Mutating a minibinder against a Paenibacillus VOC domain-containing protein

The target is a VOC domain-containing protein from Paenibacillus.

Target sequence: MYTTNKKVGIHHVCLKTNDIKRSVQFYMDGLGARFVVEWGKDGAEDHAVLVDLADGDFLEIFETKQVFGEGKWQHLAVRTPDVDESVRRAVAAGARQLGEPNDCDIPARSGEIVSLRFCYVEAPGGELVEFIQDR

Starting binder sequence: GLEELRKIMRGGMDSDSYDELFDIIMAMDPDEAEEVVEALLEEIEGSDDSQAKILEMFLYRELFDIRMEKAAERRRSQ

This is the structural model for those sequences.
Amino acid sequence: MYTTNKKVGIHHVCLKTNDIKRSVQFYMDGLGARFVVEWGKDGAEDHAVLVDLADGDFLEIFETKQVFGEGKWQHLAVRTPDVDESVRRAVAAGARQLGEPNDCDIPARSGEIVSLRFCYVEAPGGELVEFIQDR
Amino acid sequence: GLEELRKIMRGGMDSDSYDELFDIIMAMDPDEAEEVVEALLEEIEGSDDSQAKILEMFLYRELFDIRMEKAAERRRSQ
Repeated sequence: MYTTNKKVGIHHVCLKTNDIKRSVQFYMDGLGARFVVEWGKDGAEDHAVLVDLADGDFLEIFETKQVFGEGKWQHLAVRTPDVDESVRRAVAAGARQLGEPNDCDIPARSGEIVSLRFCYVEAPGGELVEFIQDR
Repeated sequence: GLEELRKIMRGGMDSDSYDELFDIIMAMDPDEAEEVVEALLEEIEGSDDSQAKILEMFLYRELFDIRMEKAAERRRSQ
């Protein structure tokens, strides 16, 4: 029996885009994603919308002024019940740790606070991976 | 460069401050940008300030992008 009580797996994939409104509209109307949370101001480099593709598999859609002509997949975030252990296992498997695991509280436009623990690693292949734990 | 970014950070971080900070970083050559972002990360690591923790998350993403651009540039200059 498949369940949606997700404790491990994909938290999000990060997309950087020059046109966040167009991207959000495409994923919501085209793929049926549901709005979750938004932070930052329109046009700012910290502006992002989080959408749910299904059962907590998020897209993190970040607005950027960087010129690259189309969207850019930036990193993968993995949901884990224990960021510190996940990072230790990743490093033992060849990842390079970026900074230390840390807690973060993101104030959304709704007044909601998104409370997370996170840490980044670079995988042996060079891709950026984030571990996220809900607090 | 770095002192200008520190002044922006001391004034408090909001969306306008993020924009100003990244405009300055993006105007630097990649070697300078990497050094500056690394210095900023060292200054804010371990901070209890909520805005500094959000900035830390954002700066690691940008540091990765800078490093990837440097790697691509080295390949083109070979």

All structures and binding outcomes here are computed, and none has been checked by experiment.

What happens when the starting binder takes D48T, K53V and M57R?

Prediction: The candidate comes out ahead and becomes the running best. On binder helix 4, R57 keeps methionine's contacts with target F118 and Y120 and adds salt bridges to target E60 and E130. V53 reaches target C104 and F118 as well as N102, while loop position 48 has no lasting contact either way. Charge pairing and nonpolar packing may both help.

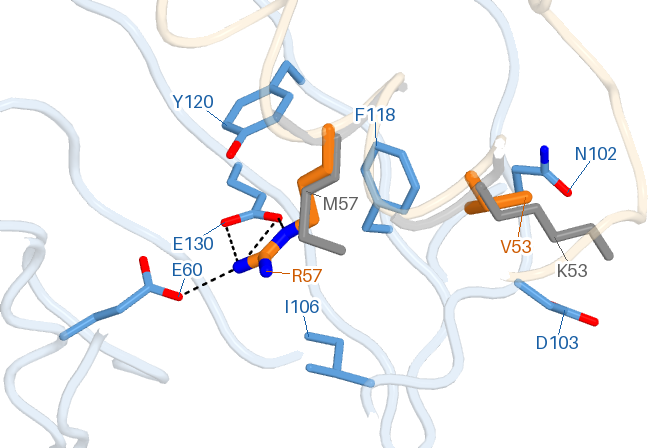
M57R and K53V near target E60, N102, F118 and E130, with old side chains gray, new ones orange and target residues blue. In every panel, a dashed line is a polar contact in that particular model; the description keeps to bonds found in a majority of the models.

How do D19G, F58K and D65Y fare on that design?

Prediction: Computed affinity falls sharply, and no reliable binding arrangement emerges. Binder D19 and F58 both meet target E45 in the running best, while D65 pairs with target K16 and K72. Tyrosine cannot supply that negative charge, which is one possible cause.

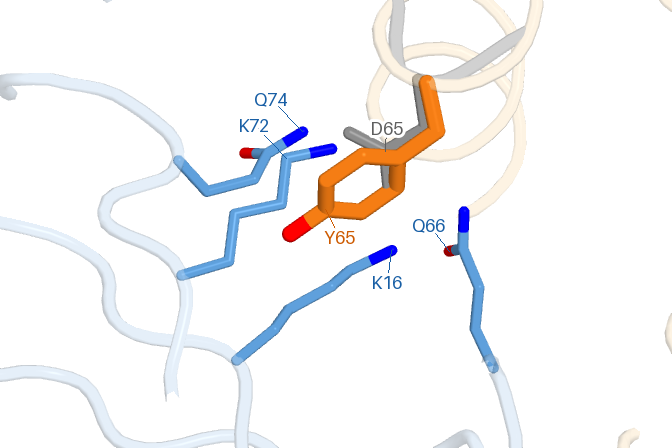
D65Y overlaid on the earlier design's pose, beside target K16, K72 and Q74.

What about Y18R, V53E and D65G?

Prediction: This candidate is expected to bind far more weakly, and its placement is uncertain. It replaces the ring against target D46, puts a charge where valine meets target C104 and F118, and removes the acid facing target K16 and K72. Any of these could contribute.

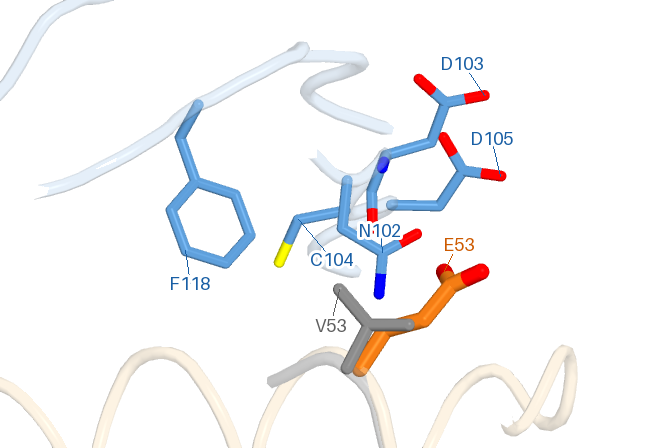
V53E beside target N102, C104 and F118.

Does M26D, on binder helix 2, make a difference?

Prediction: Modeled affinity rises, and the mutation is carried forward. Neither side chain holds a consistent contact with the target. Elsewhere, binder Y60 gains contact with target F118 and loses a hydrogen bond to the target G99 backbone, but the contacts offer no clear explanation.

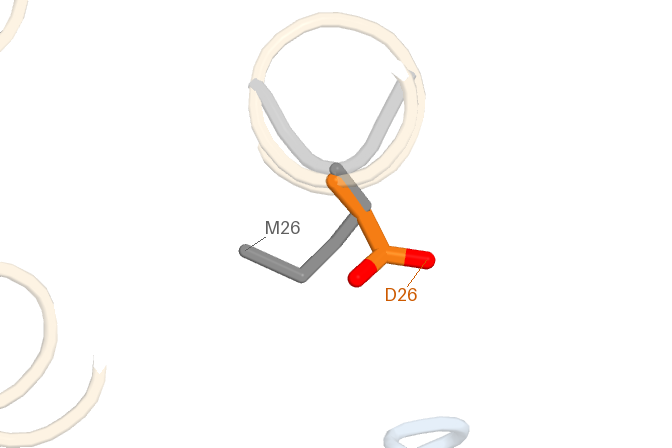
M26D, with no target residue near enough to draw.

Where do E56K, R61M and A72E leave the design?

Prediction: Computed affinity is about the same, so the running best stays. Binder K56 still hydrogen bonds to target N102, and M61 lies against target F62, Q74, H75 and Y120 as arginine does. Binder position 72 stays out of contact. A flexible chain may matter more than charge at 61.

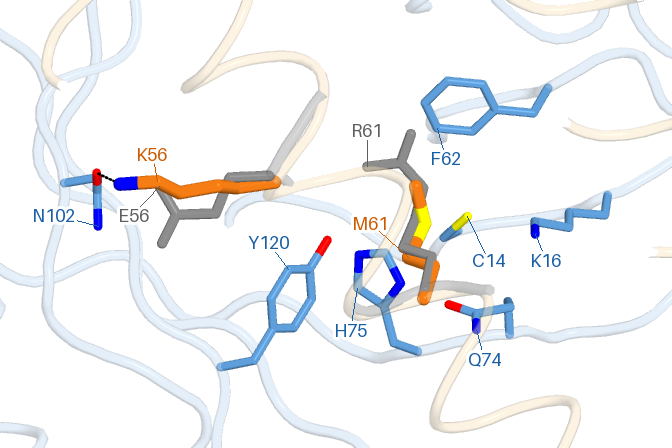
R61M and E56K with target F62, Q74, H75, N102 and Y120.

What follows from Y18R, D23V and Y60F?

Prediction: The combination is computed to be unfavorable. Binder R18 forms a salt bridge with target D46, but V23 gives up the one with target K65, and F60 lacks tyrosine's contact with target F118. Binder S15 also lets go of target K41. Together, the losses seem to outweigh the gains.

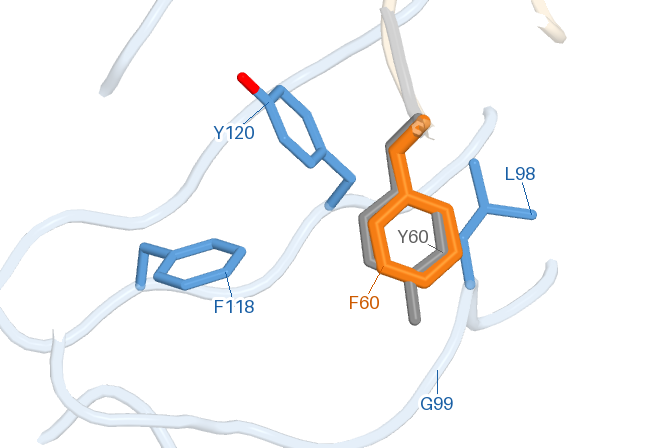
Y60F among target L98, G99, F118 and Y120.

What does R57Y do on its own?

Prediction: Modeled affinity is much lower. Tyrosine reaches more of the target, including C104, I106 and L116, and hydrogen bonds to E130, but the salt bridges to target E60 and E130 disappear. Extra packing apparently cannot replace a positive charge beside these acids.

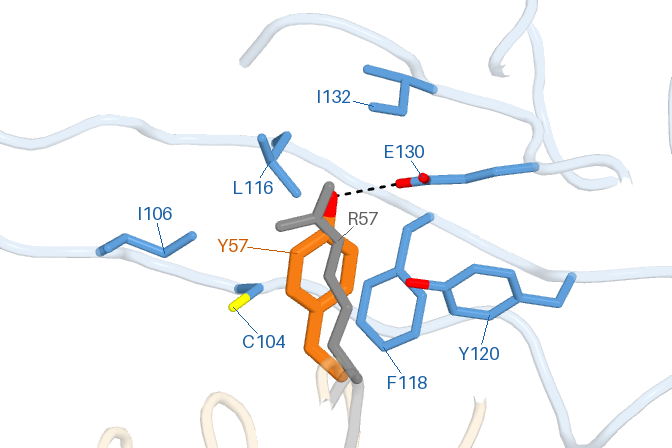
R57Y among target C104, I106, L116 and E130.

How do F22M, R57H and E62L compare with the running best?

Prediction: The candidate comes out behind. Binder H57, shorter than arginine and usually neutral, offers target E130 a hydrogen bond in place of the salt bridges. M22 keeps contact with target E45 but not K65 or Q66, and L62 cannot pair with target K16. Lost charge pairing is a plausible cause.

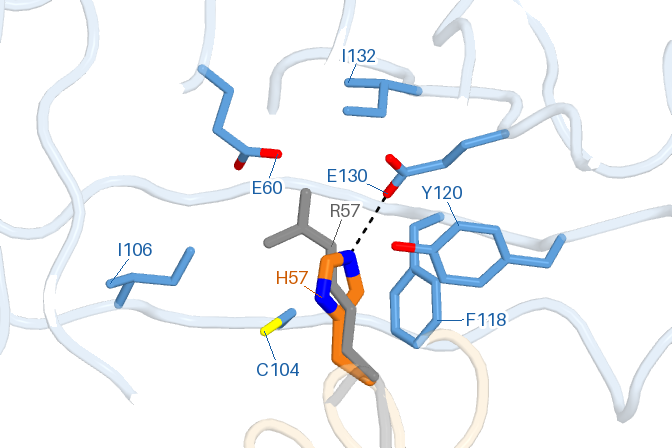
R57H near target E60, F118, Y120 and E130.

What if the mutations are F22N and R61Y?

Prediction: Computed affinity falls steeply, with no dependable pose to inspect. Asparagine removes the ring resting against target E45, K65 and Q66, while tyrosine puts a rigid ring where arginine fits among target F62, Q74, H75 and Y120. Either might spoil the fit.

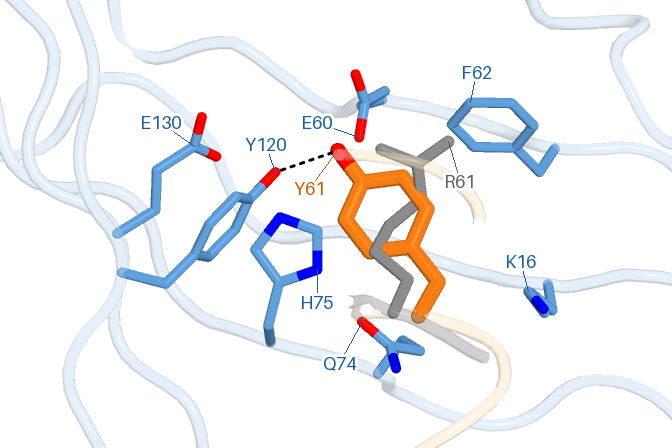
R61Y with target F62, Q74, H75 and Y120.

And R61M by itself?

Prediction: Modeled affinity is essentially unchanged, and the mutation is not kept. Methionine loses arginine's contact with target Y120, hydrogen bond included, but still meets target F62, Q74 and H75. Its backbone remains hydrogen bonded to Q74. The charge at binder position 61 therefore looks dispensable in this design.

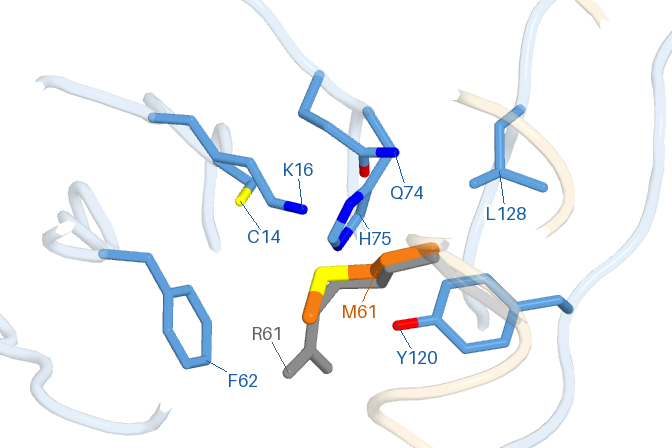
R61M beside target F62, Q74, H75 and Y120.

What comes of pairing D19N with A72E?

Prediction: The candidate is expected to bind more tightly and becomes the running best. On binder helix 2, D19 sits near the like charge of target E45. Neutral asparagine keeps the contact with target A44 and the hydrogen bond to the E45 backbone, and also bonds to the target G43 backbone. Binder position 72 stays clear of the target, so D19N is the likelier contributor, though it is not tested alone.

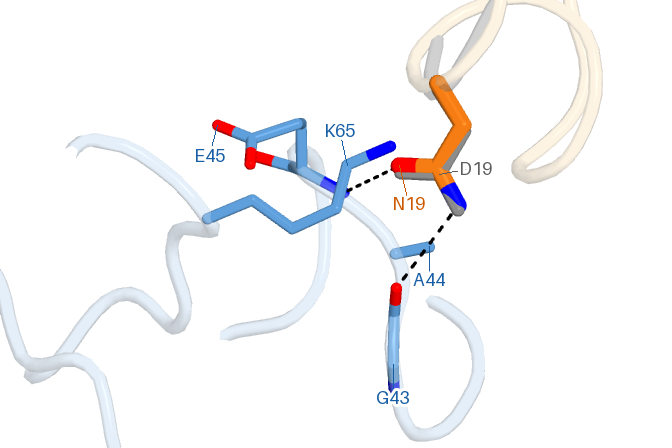
D19N beside target G43, A44 and E45.

How does the binder respond to E45L in its own loop, together with R57Y?

Prediction: The pair is computed to be strongly unfavorable. Binder position 45 only grazes the target before and after. Y57 again trades the salt bridges with target E60 and E130 for wider packing, which probably explains the drop, given its effect alone.

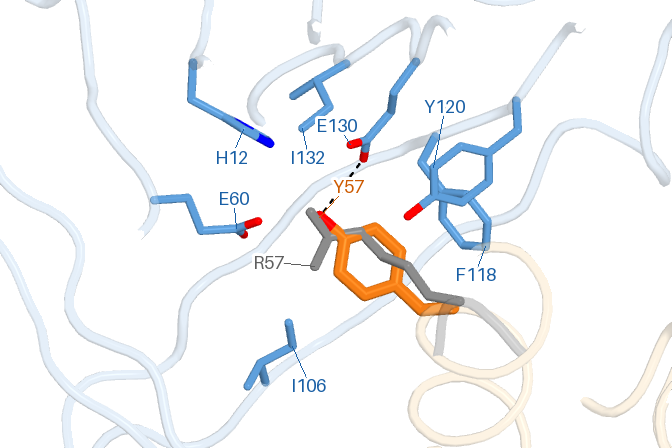
R57Y near target E60, I106, F118, Y120 and E130.

What is the effect of V53S and E56Q?

Prediction: Modeled affinity is lower. Binder Q56 preserves the hydrogen bond to target N102. S53 bonds to the target D103 backbone and still meets C104, but loses valine's contacts with target N102 and F118. This patch seems to prefer a nonpolar side chain.

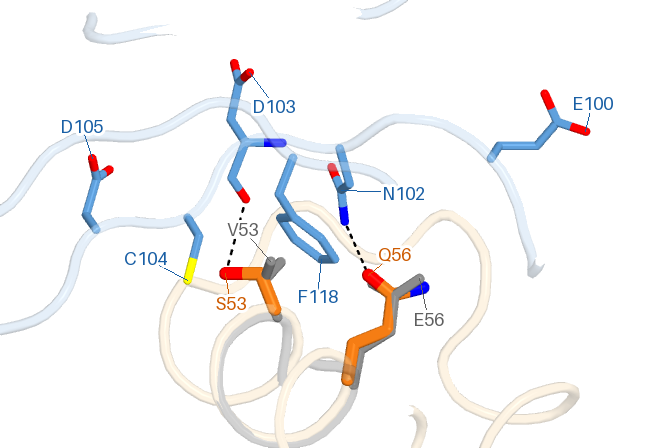
V53S and E56Q with target N102, D103, C104 and F118.

Where does a candidate with F22L and R57G land?

Prediction: It comes out far behind, and its position on the target is unresolved. Leucine shrinks the side chain facing target E45, K65 and Q66. Glycine leaves nothing to pair with target E60 and E130 or cover F118 and Y120, probably the greater loss.

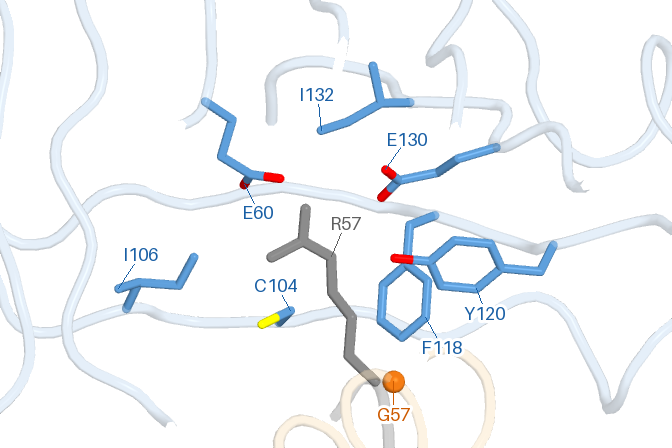
R57G near target E60, F118, Y120 and E130.

What do D23Y and R61Y do together?

Prediction: Computed affinity is far lower. Binder Y23 loses aspartate's salt bridge to target K65. Y61 keeps target F62 and Q74 and reaches K16, but leaves H75 and Y120. A ring may suit this spot less well than a flexible chain, although the mutations' effects cannot be separated.

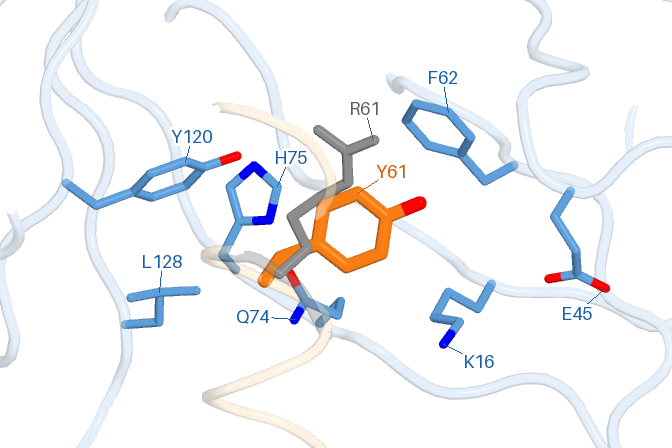
R61Y among target K16, F62, Q74, H75 and Y120.

What happens with D65N, R67Y and M68P, all on binder helix 4?

Prediction: Binding is expected to be much weaker, and no trustworthy complex emerges. Asparagine removes the charge paired with target K16 and K72. Tyrosine removes one that lies near target R96 but also pairs with target E122. Binder M68 only skims target G126, yet proline there could disrupt the helix.

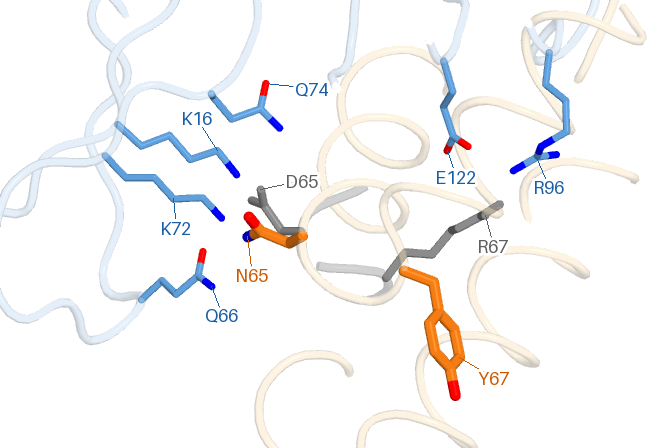
D65N and R67Y overlaid on the earlier design's pose, near target K16, K72, R96 and E122.

How about F58H with M68E?

Prediction: Modeled affinity rises, and both mutations join the running best. Binder H58 settles against target E45, which phenylalanine only brushes, and a polar ring may suit that acid better. E68 is marginally in reach of target K72, an opposite charge. Binder D16 gains a salt bridge to target K41 while binder E62 loses its bridge to target K16, so the source of the gain is uncertain.

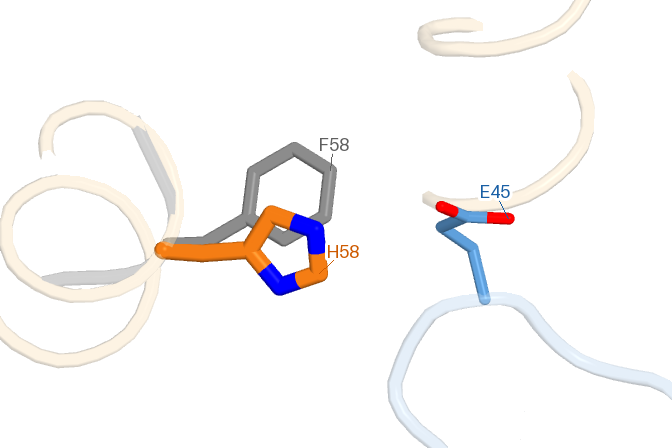
F58H beside target E45.

What results from S47D and R61M?

Prediction: This candidate is computed to be unfavorable. In the binder's loop, D47 loses the backbone hydrogen bond that S47 makes to target N102, and M61 again loses target Y120. Since R61M alone changes little, suspicion falls on S47D, though that comparison comes from an earlier design.

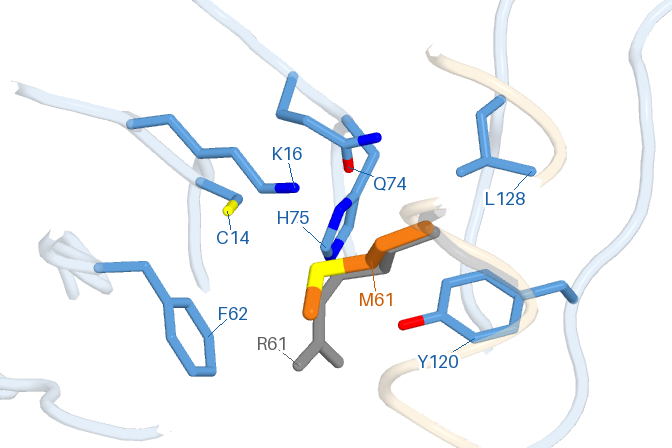
R61M with target F62, Q74, H75 and Y120.

The best design overall carries D19N, M26D, D48T, K53V, M57R, F58H, M68E and A72E. It is predicted to bind far more tightly than the start, with a confidently modeled interface.

Final sequence: GLEELRKIMRGGMDSDSYNELFDIIDAMDPDEAEEVVEALLEEIEGSTDSQAVILERHLYRELFDIREEKAEERRRSQ

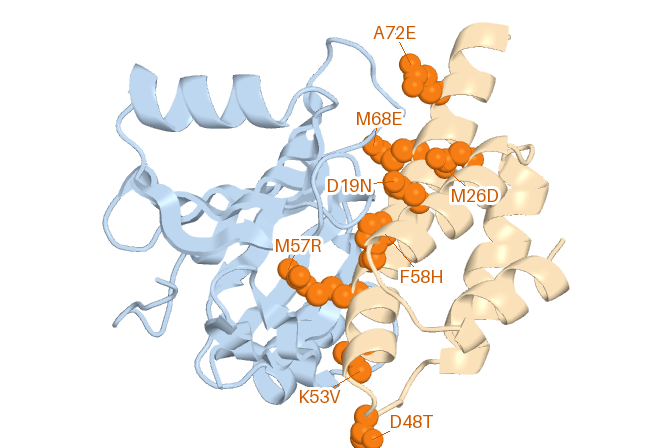
The final complex, with the target pale blue, the binder pale orange and side chains that differ from the start as orange spheres.

What, then, does this target want from a binder? On binder helix 4, the predictions favor arginine at 57 against target E60 and E130, a small nonpolar residue at 53 beside target C104 and F118, and a long flexible chain at 61. They also appear to favor an acid at 65 for target K16 and K72, and histidine at 58 together with glutamate at 68. Binder Y60 and F64 supply aromatic packing near target L98 and L128, though neither is tested alone.

On binder helix 2, the predictions favor a neutral hydrogen bonding residue at 19 near target E45, aspartate at 26 for unclear reasons, and, more tentatively, keeping F22 and D23. They weigh most directly against tyrosine at 57, even though it touches more of the target. On evidence from combined mutations, they also discourage histidine or glycine at 57, tyrosine at 61, polar residues at 53, aspartate at 47, an uncharged 65 and proline at 68.